# Side-chain changes in a minibinder against a plant glutaredoxin

The surface covered by the binder lay on a glutaredoxin from flowering plants (Mesangiospermae). It comprised a patch of tyrosine, cysteine, proline and phenylalanine, bordered by charged side chains and the first turn of a neighbouring helix.

Target sequence: MSLAKAKEIVSGNPVAVFSKTYCPFCVSVKDLLSKLGATFKAVELDSEKDGSEIQAALAEWTGQRTVPNVFIGRKHIGGCDATTALHREGKLLPLLTEAGAIAKTSTA

Starting binder, 74 residues: GISLEKAYEIADVEIERFALRVVKRVKTRRDLEKYADEIIPIAVRLLKELGHVASEPHRRYIRGRFYDVVKNNQ

In silico complex, binder last:
């Protein structure tokens, strides 16, 4: 099922961004994550054969039918507004770090 | 005011409704482009009513969303 595929992507990556190539909010979120030095998996649903089914499964699972649909450390974060709010509040980078999305020093 | 992302959620509903209404009439690429040209000004007007000025990224989004819905329903 498409839900299992969505969950595999979320669990297999520190950050998962379900995205569409034509969406400016998706670009904005990816740019923010890149600026913070985060590693993320972007899934371009408009390029996936089962992208519409994956998006429907995400909506049923999370209540969010829109892209970008962002997960950090398997937690559902939300869209562009939600991600930007966490950044503005100084909470985004700690979440990314905890999820293992930020390169660590060799001396922990 | 309503955020741009929220305004797009509202516009998405209208784009999808239009696409589903015309999907069976889209036989050629010219049909696809013709109907995209019809929904773009309607969606742009809706975004303006929601407080957002349309630009090229907005028009690209509307067109891409329309194509996406048509592709996934044929």
């Amino acid at each position: 099922m498409s839900l299992a595929k969505a969950k595999e992507i979320v669990s297999g990556n520190p950050v998962a961004v379900f995205s569409k190539t034509y969406c400016p909010f998706c670009v904005s979120v990816k740019d923010l994550l890149s600026k913070l030095g985060a590693t993320f998996k972007a899934v371009e649903l408009d390029s996936e054969k089962d992208g519409s089914e994956i998006q429907a499964a995400l909506a049923e699972w999370t209540g969010q039918r829109t892209v970008p649909n962002v997960f950090i450390g398997r937690k559902h974060i939300g869209g562009c507004d939600a991600t930007t709010a966490l950044h503005r509040e100084g909470k985004l980078l700690p979440l990314l770090t905890e999820a293992g999305a930020i390169a660590k020093t060799s001396t922990a | 005011g309503i955020s741009l992302e929220k305004a797009y959620e509202i516009a998405d509903v209208e784009i999808e409704r239009f696409a589903l209404r015309v999907v069976k009439r889209v036989k050629t690429r010219r049909d696809l482009e013709k109907y995209a040209d019809e929904i773009i000004p309607i969606a742009v007007r809706l975004l303006k009513e929601l407080g957002h000025v349309a630009s090229e990224p907005h028009r690209r989004y509307i067109r891409g969303r329309f194509y996406d819905v048509v592709k996934n329903n044929q």

Helix 1 of the binder lay against target Phe25, Thr66 and the stretch from Gly79 to Asp81. Helix 3 covered target Tyr22, Cys23 and Pro24 and reached Lys20 and Asp46. All structures and binding outcomes described here were computed, not measured. Each trial began from the best design so far, and changes were carried forward only where stated.

## Trial 1: p.Glu5Ser and p.Asp68Lys

Binder Glu5 hydrogen-bonded to the backbone of target Cys80 and Asp81, while binder Asp68 formed a salt bridge with target Lys20 and a hydrogen bond with Tyr22. The double variant's predicted affinity decreased sharply, and no reliable binding pose emerged. Serine may have been too short to reach the backbone, and lysine may have repelled Lys20.

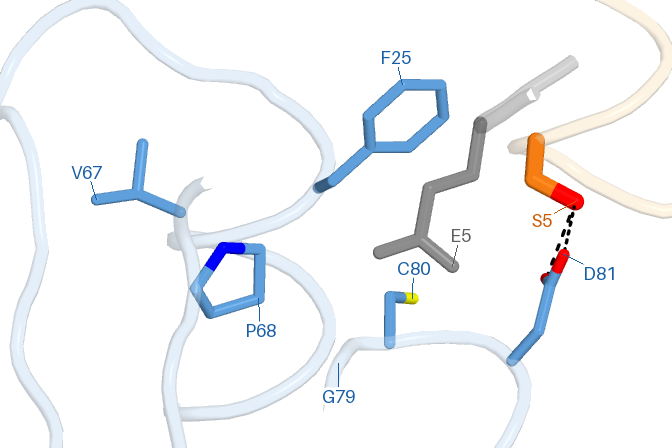
The p.Glu5Ser change, with the old side chain in gray, the new one in orange, and target residues including Phe25, Cys80 and Asp81 in blue. Dashes in these pictures mark polar contacts in a single prediction; only those that persist from model to model count as bonds in the text.

## Trial 2: p.Asp68Ser and p.Lys71Arg

Binder Asp68 engaged target Lys20 and Tyr22, and binder Lys71 hydrogen-bonded to the backbone of target Asp46. Following these changes, the target was predicted to be bound far more weakly than by the starting design. The binder could not be placed with confidence. Since arginine preserved a positive charge, losing the aspartate seemed the likelier cause.

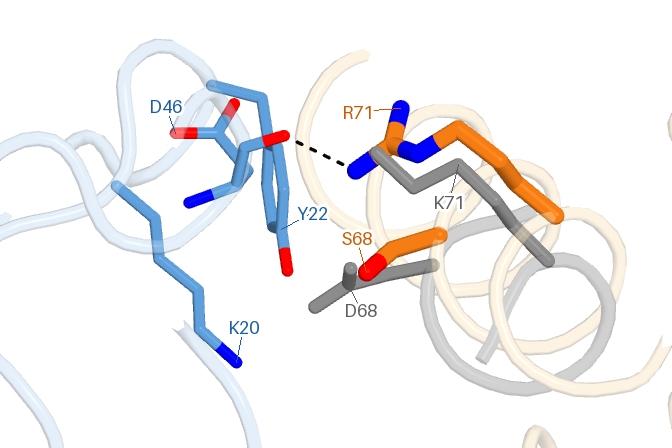
The p.Asp68Ser and p.Lys71Arg changes beside target Lys20, Tyr22 and Asp46.

## Trial 3: p.Glu5Tyr

Besides making its hydrogen bonds, binder Glu5 rested against target Phe25 and Gly79, close to the like charge of Asp81. Modelled binding after p.Glu5Tyr was reduced, and the pose became uncertain. Any relief of charge repulsion apparently failed to repay the loss of glutamate's fit against the backbone.

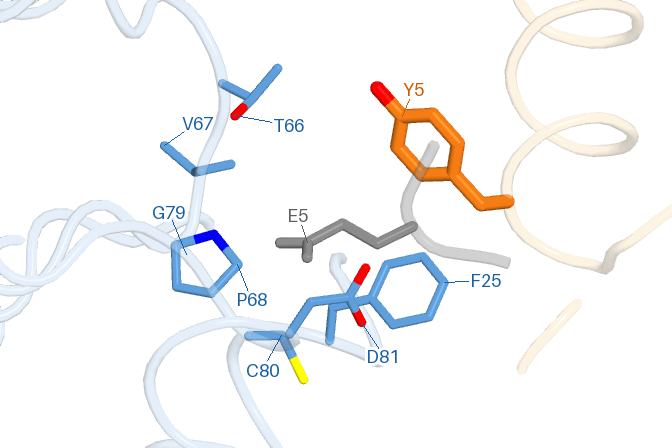
The p.Glu5Tyr change near target Phe25, Gly79, Cys80 and Asp81.

## Trial 4: p.Tyr61His and p.Arg65Ile

Binder Tyr61 lay across target Tyr22, Cys23 and Pro24. Binder Arg65 touched target Tyr22 near the positive charge of Lys20. Given both changes, the variant was expected to roughly equal the starting design in binding, and it was not kept. His61 retained Cys23 and Pro24, Ile65 touched Tyr22, and binder His58 gained contact with Pro24. The changes may have been individually neutral or may have offset each other.

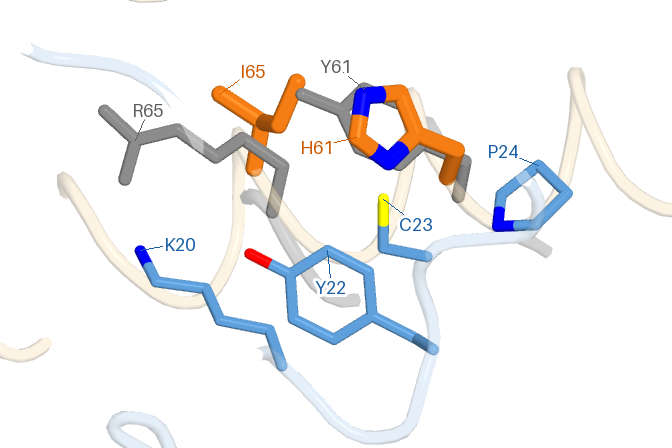
The p.Tyr61His and p.Arg65Ile changes with target Lys20, Tyr22, Cys23 and Pro24.

## Trial 5: p.Tyr61Asn

The ring of binder Tyr61, which covered target Tyr22, Cys23 and Pro24, gave way to a small amide. This variant's predicted affinity increased greatly, making it the best design so far. Asn61 touched Tyr22 and Pro24 but not Cys23, and binder His58 reached Pro24. A short polar side chain perhaps let helix 3 settle more comfortably. The His58 contact alone was an unlikely explanation, having also appeared in trial 4.

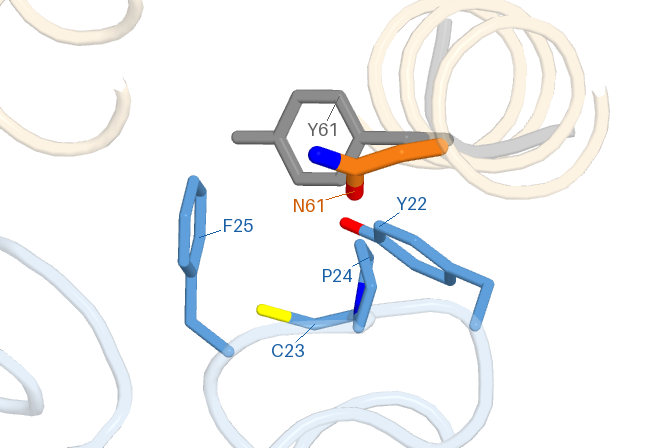
The p.Tyr61Asn change against target Tyr22, Cys23, Pro24 and Phe25.

## Trial 6: p.Arg65Leu and p.Asp68Ile

Binder Arg65 sat near target Lys20, while binder Asp68 bonded to both Lys20 and Tyr22. Following these two hydrophobic replacements, the target was predicted to be bound much less well than by the best design so far. No dependable pose was found. Isoleucine could supply neither a salt bridge nor a side-chain hydrogen bond, which probably outweighed any relief from removing the arginine.

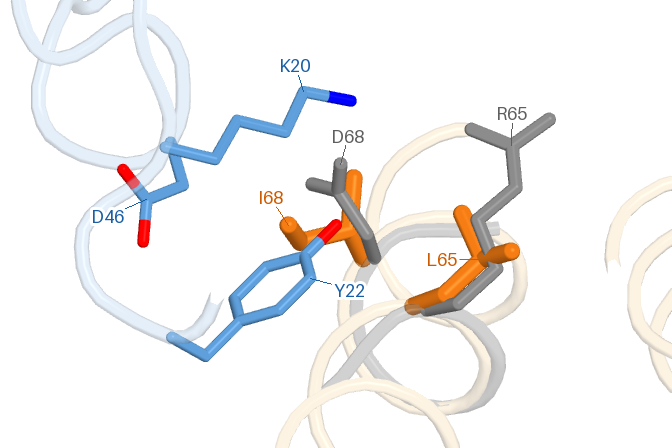
The p.Arg65Leu and p.Asp68Ile changes, overlaid on the earlier pose, with target Lys20, Tyr22 and Asp46.

## Trial 7: p.His58Phe and p.Arg65Tyr

Binder His58 touched target Pro24 and Phe25, and binder Arg65 lay near target Lys20. Computed binding after these aromatic replacements was greatly reduced. Phe58 made no lasting contact, although Tyr65 met target Tyr22 and binder Tyr8 gained Pro24. The lost packing at position 58 may have mattered more than these additions.

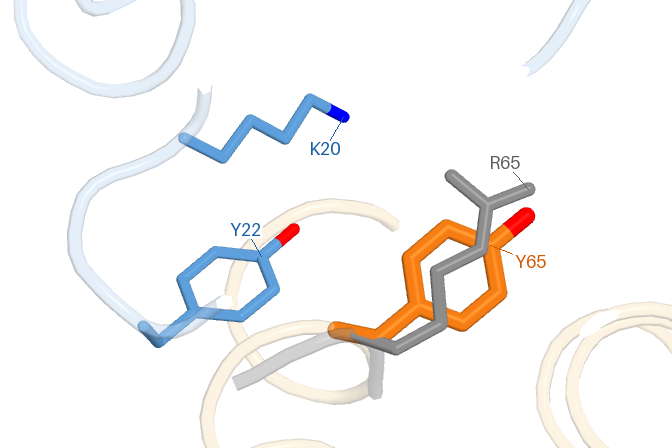
The p.Arg65Tyr change beside target Lys20 and Tyr22.

## Trial 8: p.Asn61His and p.Tyr67Lys

Binder Asn61 rested on target Tyr22 and Pro24, whereas binder Tyr67 had no consistent target contact. Given these changes, the variant was expected to fall far short of the best design so far in binding. Its placement was unresolved. Histidine may have restored unwelcome bulk, or losing Tyr67 may have disturbed the binder's own fold.

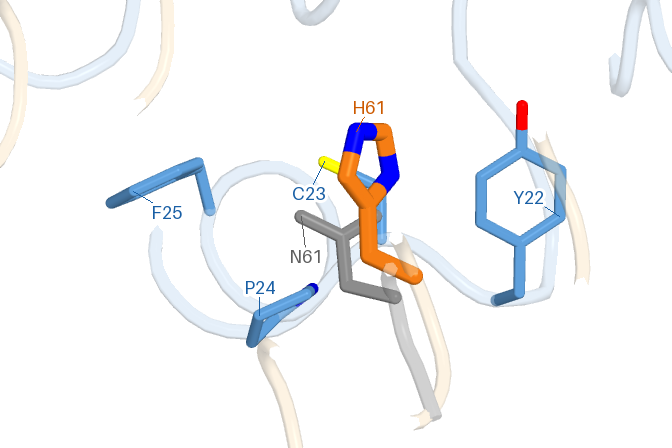
The p.Asn61His change, overlaid on the earlier pose, with target Tyr22 through Phe25.

## Trial 9: p.Asn61Gln and p.Arg65Ile

Binder Asn61, on target Tyr22 and Pro24, was lengthened by one methylene group, and binder Arg65, near target Lys20, became hydrophobic. The variant's predicted affinity decreased steeply. Gln61 touched all four target residues from Tyr22 to Phe25, and Ile65 met Tyr22. Broader contact with a poorer outcome suggested crowding at position 61, although that change was not tested alone.

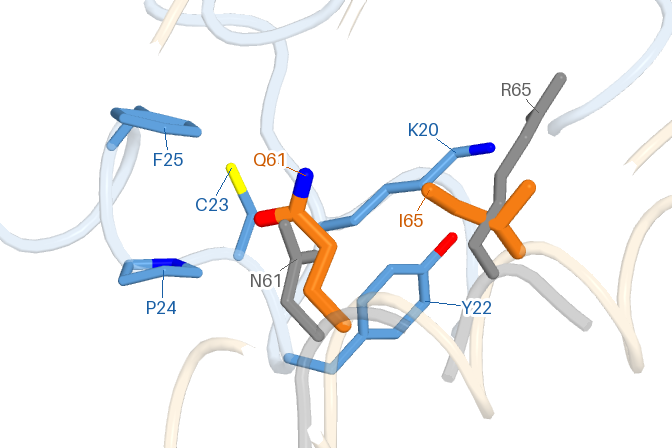
The p.Asn61Gln and p.Arg65Ile changes with target Lys20 and Tyr22 through Phe25.

## Trial 10: p.Tyr8Met and p.Pro57Tyr

Binder Tyr8 leaned on target Phe25, while binder Pro57 only grazed target Pro24. Following these changes, the target was predicted to be bound far more weakly than by the best design so far. Without a trustworthy pose, contacts could not explain the result or assign it to either change.

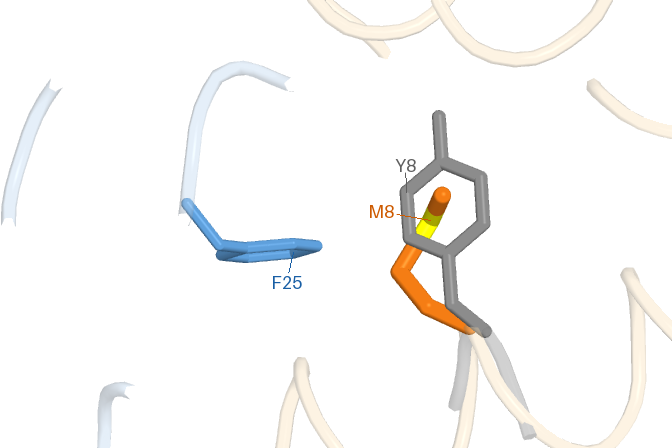
The p.Tyr8Met change, overlaid on the earlier pose, beside target Phe25.

## Trial 11: p.Tyr8Met and p.Lys71Glu

Binder Tyr8, on target Phe25, was again replaced, now together with binder Lys71, which bonded to the backbone of target Asp46. Predicted binding after these changes was improved, and both were carried forward. Met8 stayed on Phe25, while Glu71 made no persistent contact. Flexible methionine may have fitted the phenyl ring better than rigid tyrosine did, though the charge reversal could also have contributed. The result cast suspicion on Tyr57 in trial 10.

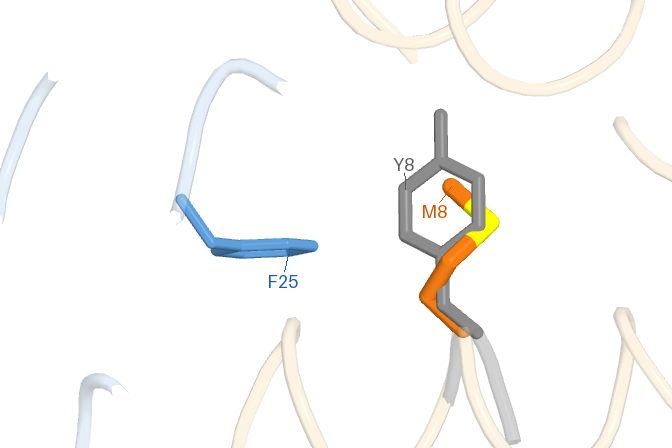
The p.Tyr8Met change against target Phe25.

## Trial 12: p.His58Ile and p.Arg65Ile

Binder His58 contacted target Pro24 and Phe25, and binder Arg65 still lay near target Lys20. Given isoleucine at both positions, the variant was expected to surpass the best design so far in binding, and it took that place. Ile58 rested on Phe25 and Ile65 on target Tyr22. Aliphatic packing against both rings, with less repulsion near Lys20, plausibly explained the joint gain.

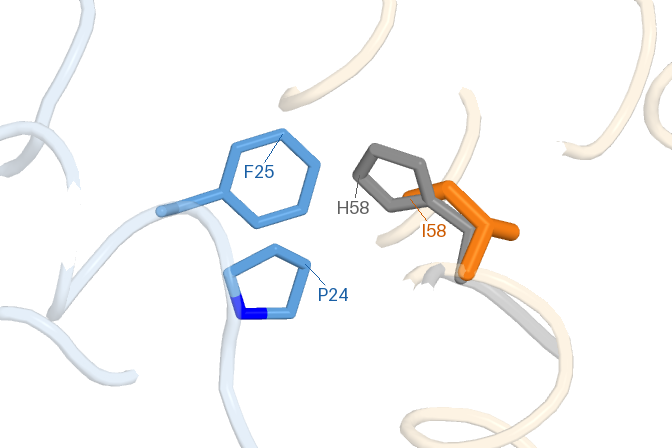
The p.His58Ile change beside target Pro24 and Phe25.

## Trial 13: p.Asn61Val and p.Asp68Lys

Binder Asn61 touched target Tyr22 and Pro24, and binder Asp68 paired with target Lys20 and Tyr22. The variant's computed affinity decreased greatly, and no convincing complex emerged. As in trial 1, a lysine facing Lys20 was a likely liability, which left the effect of valine unknown.

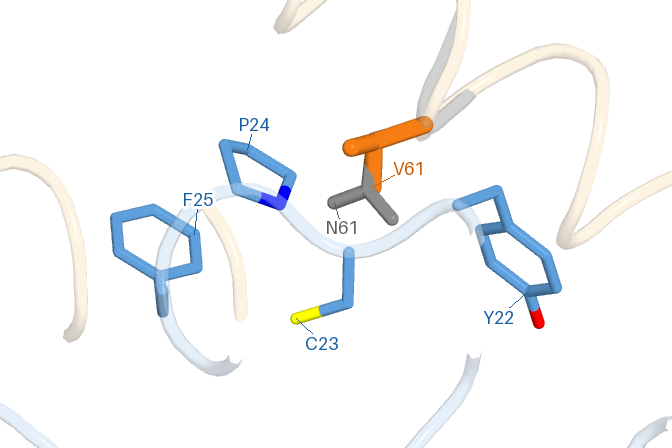
The p.Asn61Val change, overlaid on the earlier pose, with target Tyr22 through Phe25.

## Trial 14: p.Met8Tyr

Binder Met8, lying against target Phe25, was returned to tyrosine. Following this change, the target was predicted to be bound much less well than by the best design so far. Tyr8 still touched Phe25, and binder Asn61 gained contact with target Cys23. This single change isolated a preference for methionine, presumably a matter of shape, since both side chains had the same partner.

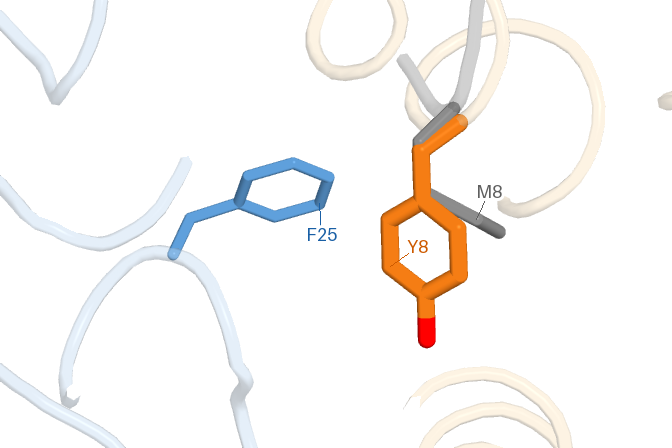
The p.Met8Tyr change against target Phe25.

## Trial 15: p.Glu9Lys and p.Asp68Met

Binder Glu9 lay against target Thr66, and binder Asp68 bonded to target Lys20 and Tyr22. Modelled binding after removal of both acids was severely reduced, with no reliable pose. Methionine could not reproduce the polar bonds of Asp68, a probable cause, though reversing the charge at position 9 may have added to the loss.

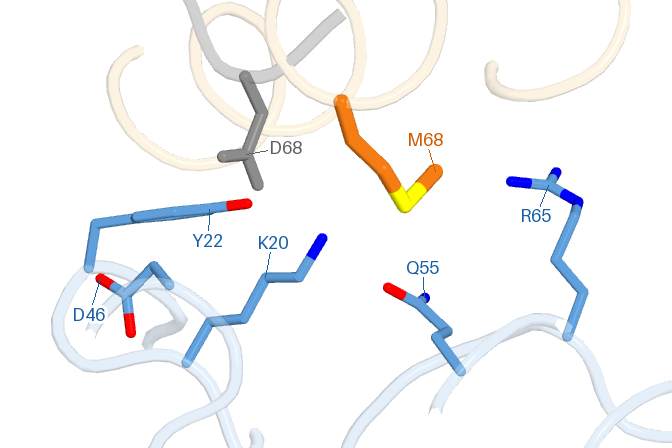
The p.Asp68Met change near target Lys20, Tyr22 and Asp46.

## Trial 16: p.Leu4Tyr and p.Glu5Tyr

Binder Leu4 and Glu5 both touched target Phe25, and Glu5 also bonded to the backbone of target Cys80 and Asp81. Given two tyrosines, the variant was expected to bind far less well than the best design so far. Its position on the target was uncertain. Tyr5 had already been unfavorable alone, and a second ring may have added crowding.

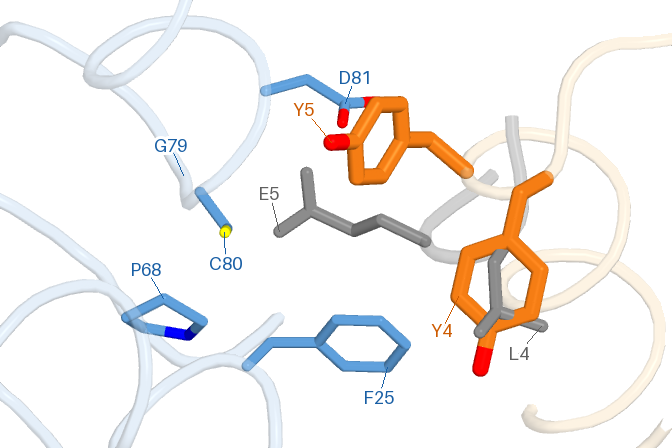
The p.Leu4Tyr and p.Glu5Tyr changes, overlaid on the earlier pose, near target Phe25, Cys80 and Asp81.

## Trial 17: p.Leu4Phe

Binder Leu4, in contact with target Phe25, was changed alone. The p.Leu4Phe variant's predicted affinity decreased sharply. Phe4 still touched Phe25, so the contacts offered no clear explanation. The site may have accommodated a branched aliphatic group more easily than a larger, flat ring.

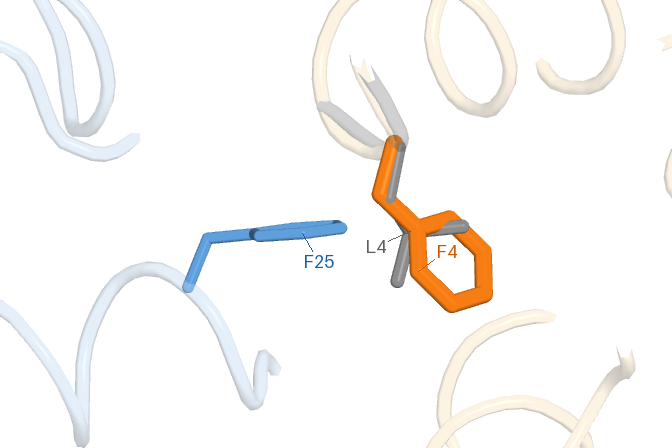
The p.Leu4Phe change beside target Phe25.

## Trial 18: p.Glu5Trp

Binder Glu5 touched target Phe25 and accepted backbone hydrogen bonds from Cys80 and Asp81. Following p.Glu5Trp, the target was predicted to be bound far more weakly than by the best design so far. Trp5 touched the same residues without the hydrogen bonds, and a salt bridge between binder Glu16 and the target's own Arg65 disappeared. The bulky indole may have shifted helix 1.

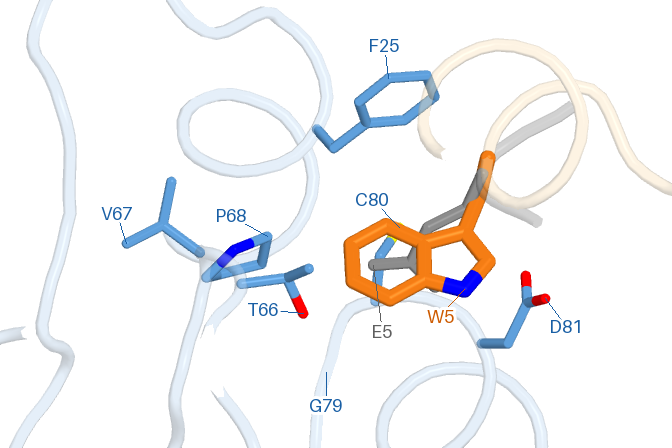
The p.Glu5Trp change near target Phe25, Thr66, Cys80 and Asp81.

## Trial 19: p.Glu5Gln and p.Glu9Met

Binder Glu5 bonded to the backbone of target Cys80 and Asp81, and binder Glu9 touched target Thr66. Predicted binding after both were made neutral was greatly reduced. Gln5 kept the hydrogen bonds and Met9 kept Thr66, although binder Asp68 no longer packed against target Tyr22. Charge itself may have mattered, because the start of a helix, as at Cys80, generally favors a nearby carboxylate. A cost from replacing Glu9 was also possible.

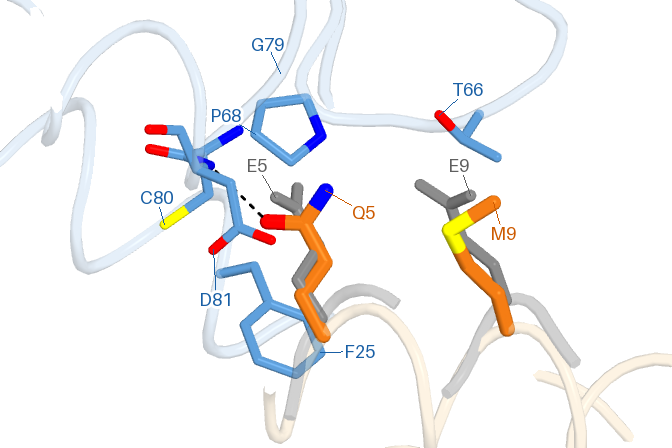
The p.Glu5Gln and p.Glu9Met changes near target Phe25, Thr66, Cys80 and Asp81.

## The final design

The best design overall came from trial 12. It carried p.Tyr8Met, p.His58Ile, p.Tyr61Asn, p.Arg65Ile and p.Lys71Glu, and was predicted to bind far better than the starting design, with a confidently modelled interface.

Final sequence: GISLEKAMEIADVEIERFALRVVKRVKTRRDLEKYADEIIPIAVRLLKELGHVASEPIRRNIRGIFYDVVENNQ

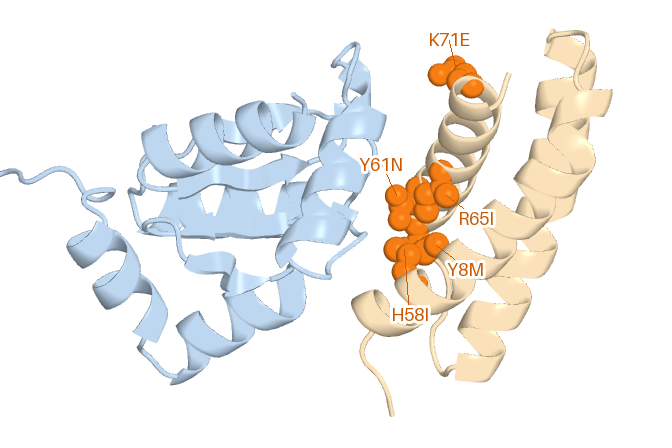
The whole final complex, with the target in pale blue, the binder in pale orange and side chains that differ from the start as orange spheres.

## What the target wants from a binder

The predictions favored aliphatic side chains around the target's exposed rings. Binder Leu4, Met8 and Ile58 surrounded target Phe25, and binder Ile65 lay on target Tyr22. Single changes supported leucine over phenylalanine at position 4 and methionine over tyrosine at position 8, whereas the isoleucines were favored as a pair. At binder position 61, over target Tyr22 and Pro24, small polar asparagine was strongly preferred to tyrosine.

Two acidic anchors were favored on either side of this patch: binder Glu5 at the backbone of target Cys80 and Asp81, and binder Asp68 at target Lys20 and Tyr22. Every variant lacking either was predicted to bind worse, although Asp68 was never changed alone. Further contacts, whose individual worth was not established, joined binder Ser3, Glu9, Glu16 and Pro57 to target Asp81, Thr66, Arg65 and Pro24, respectively.

The predictions argued against neutralizing or reversing either anchor, against aromatic rings at binder positions 4, 5, 8 and 61, and, less certainly, against large rings at 57, 58 and 65.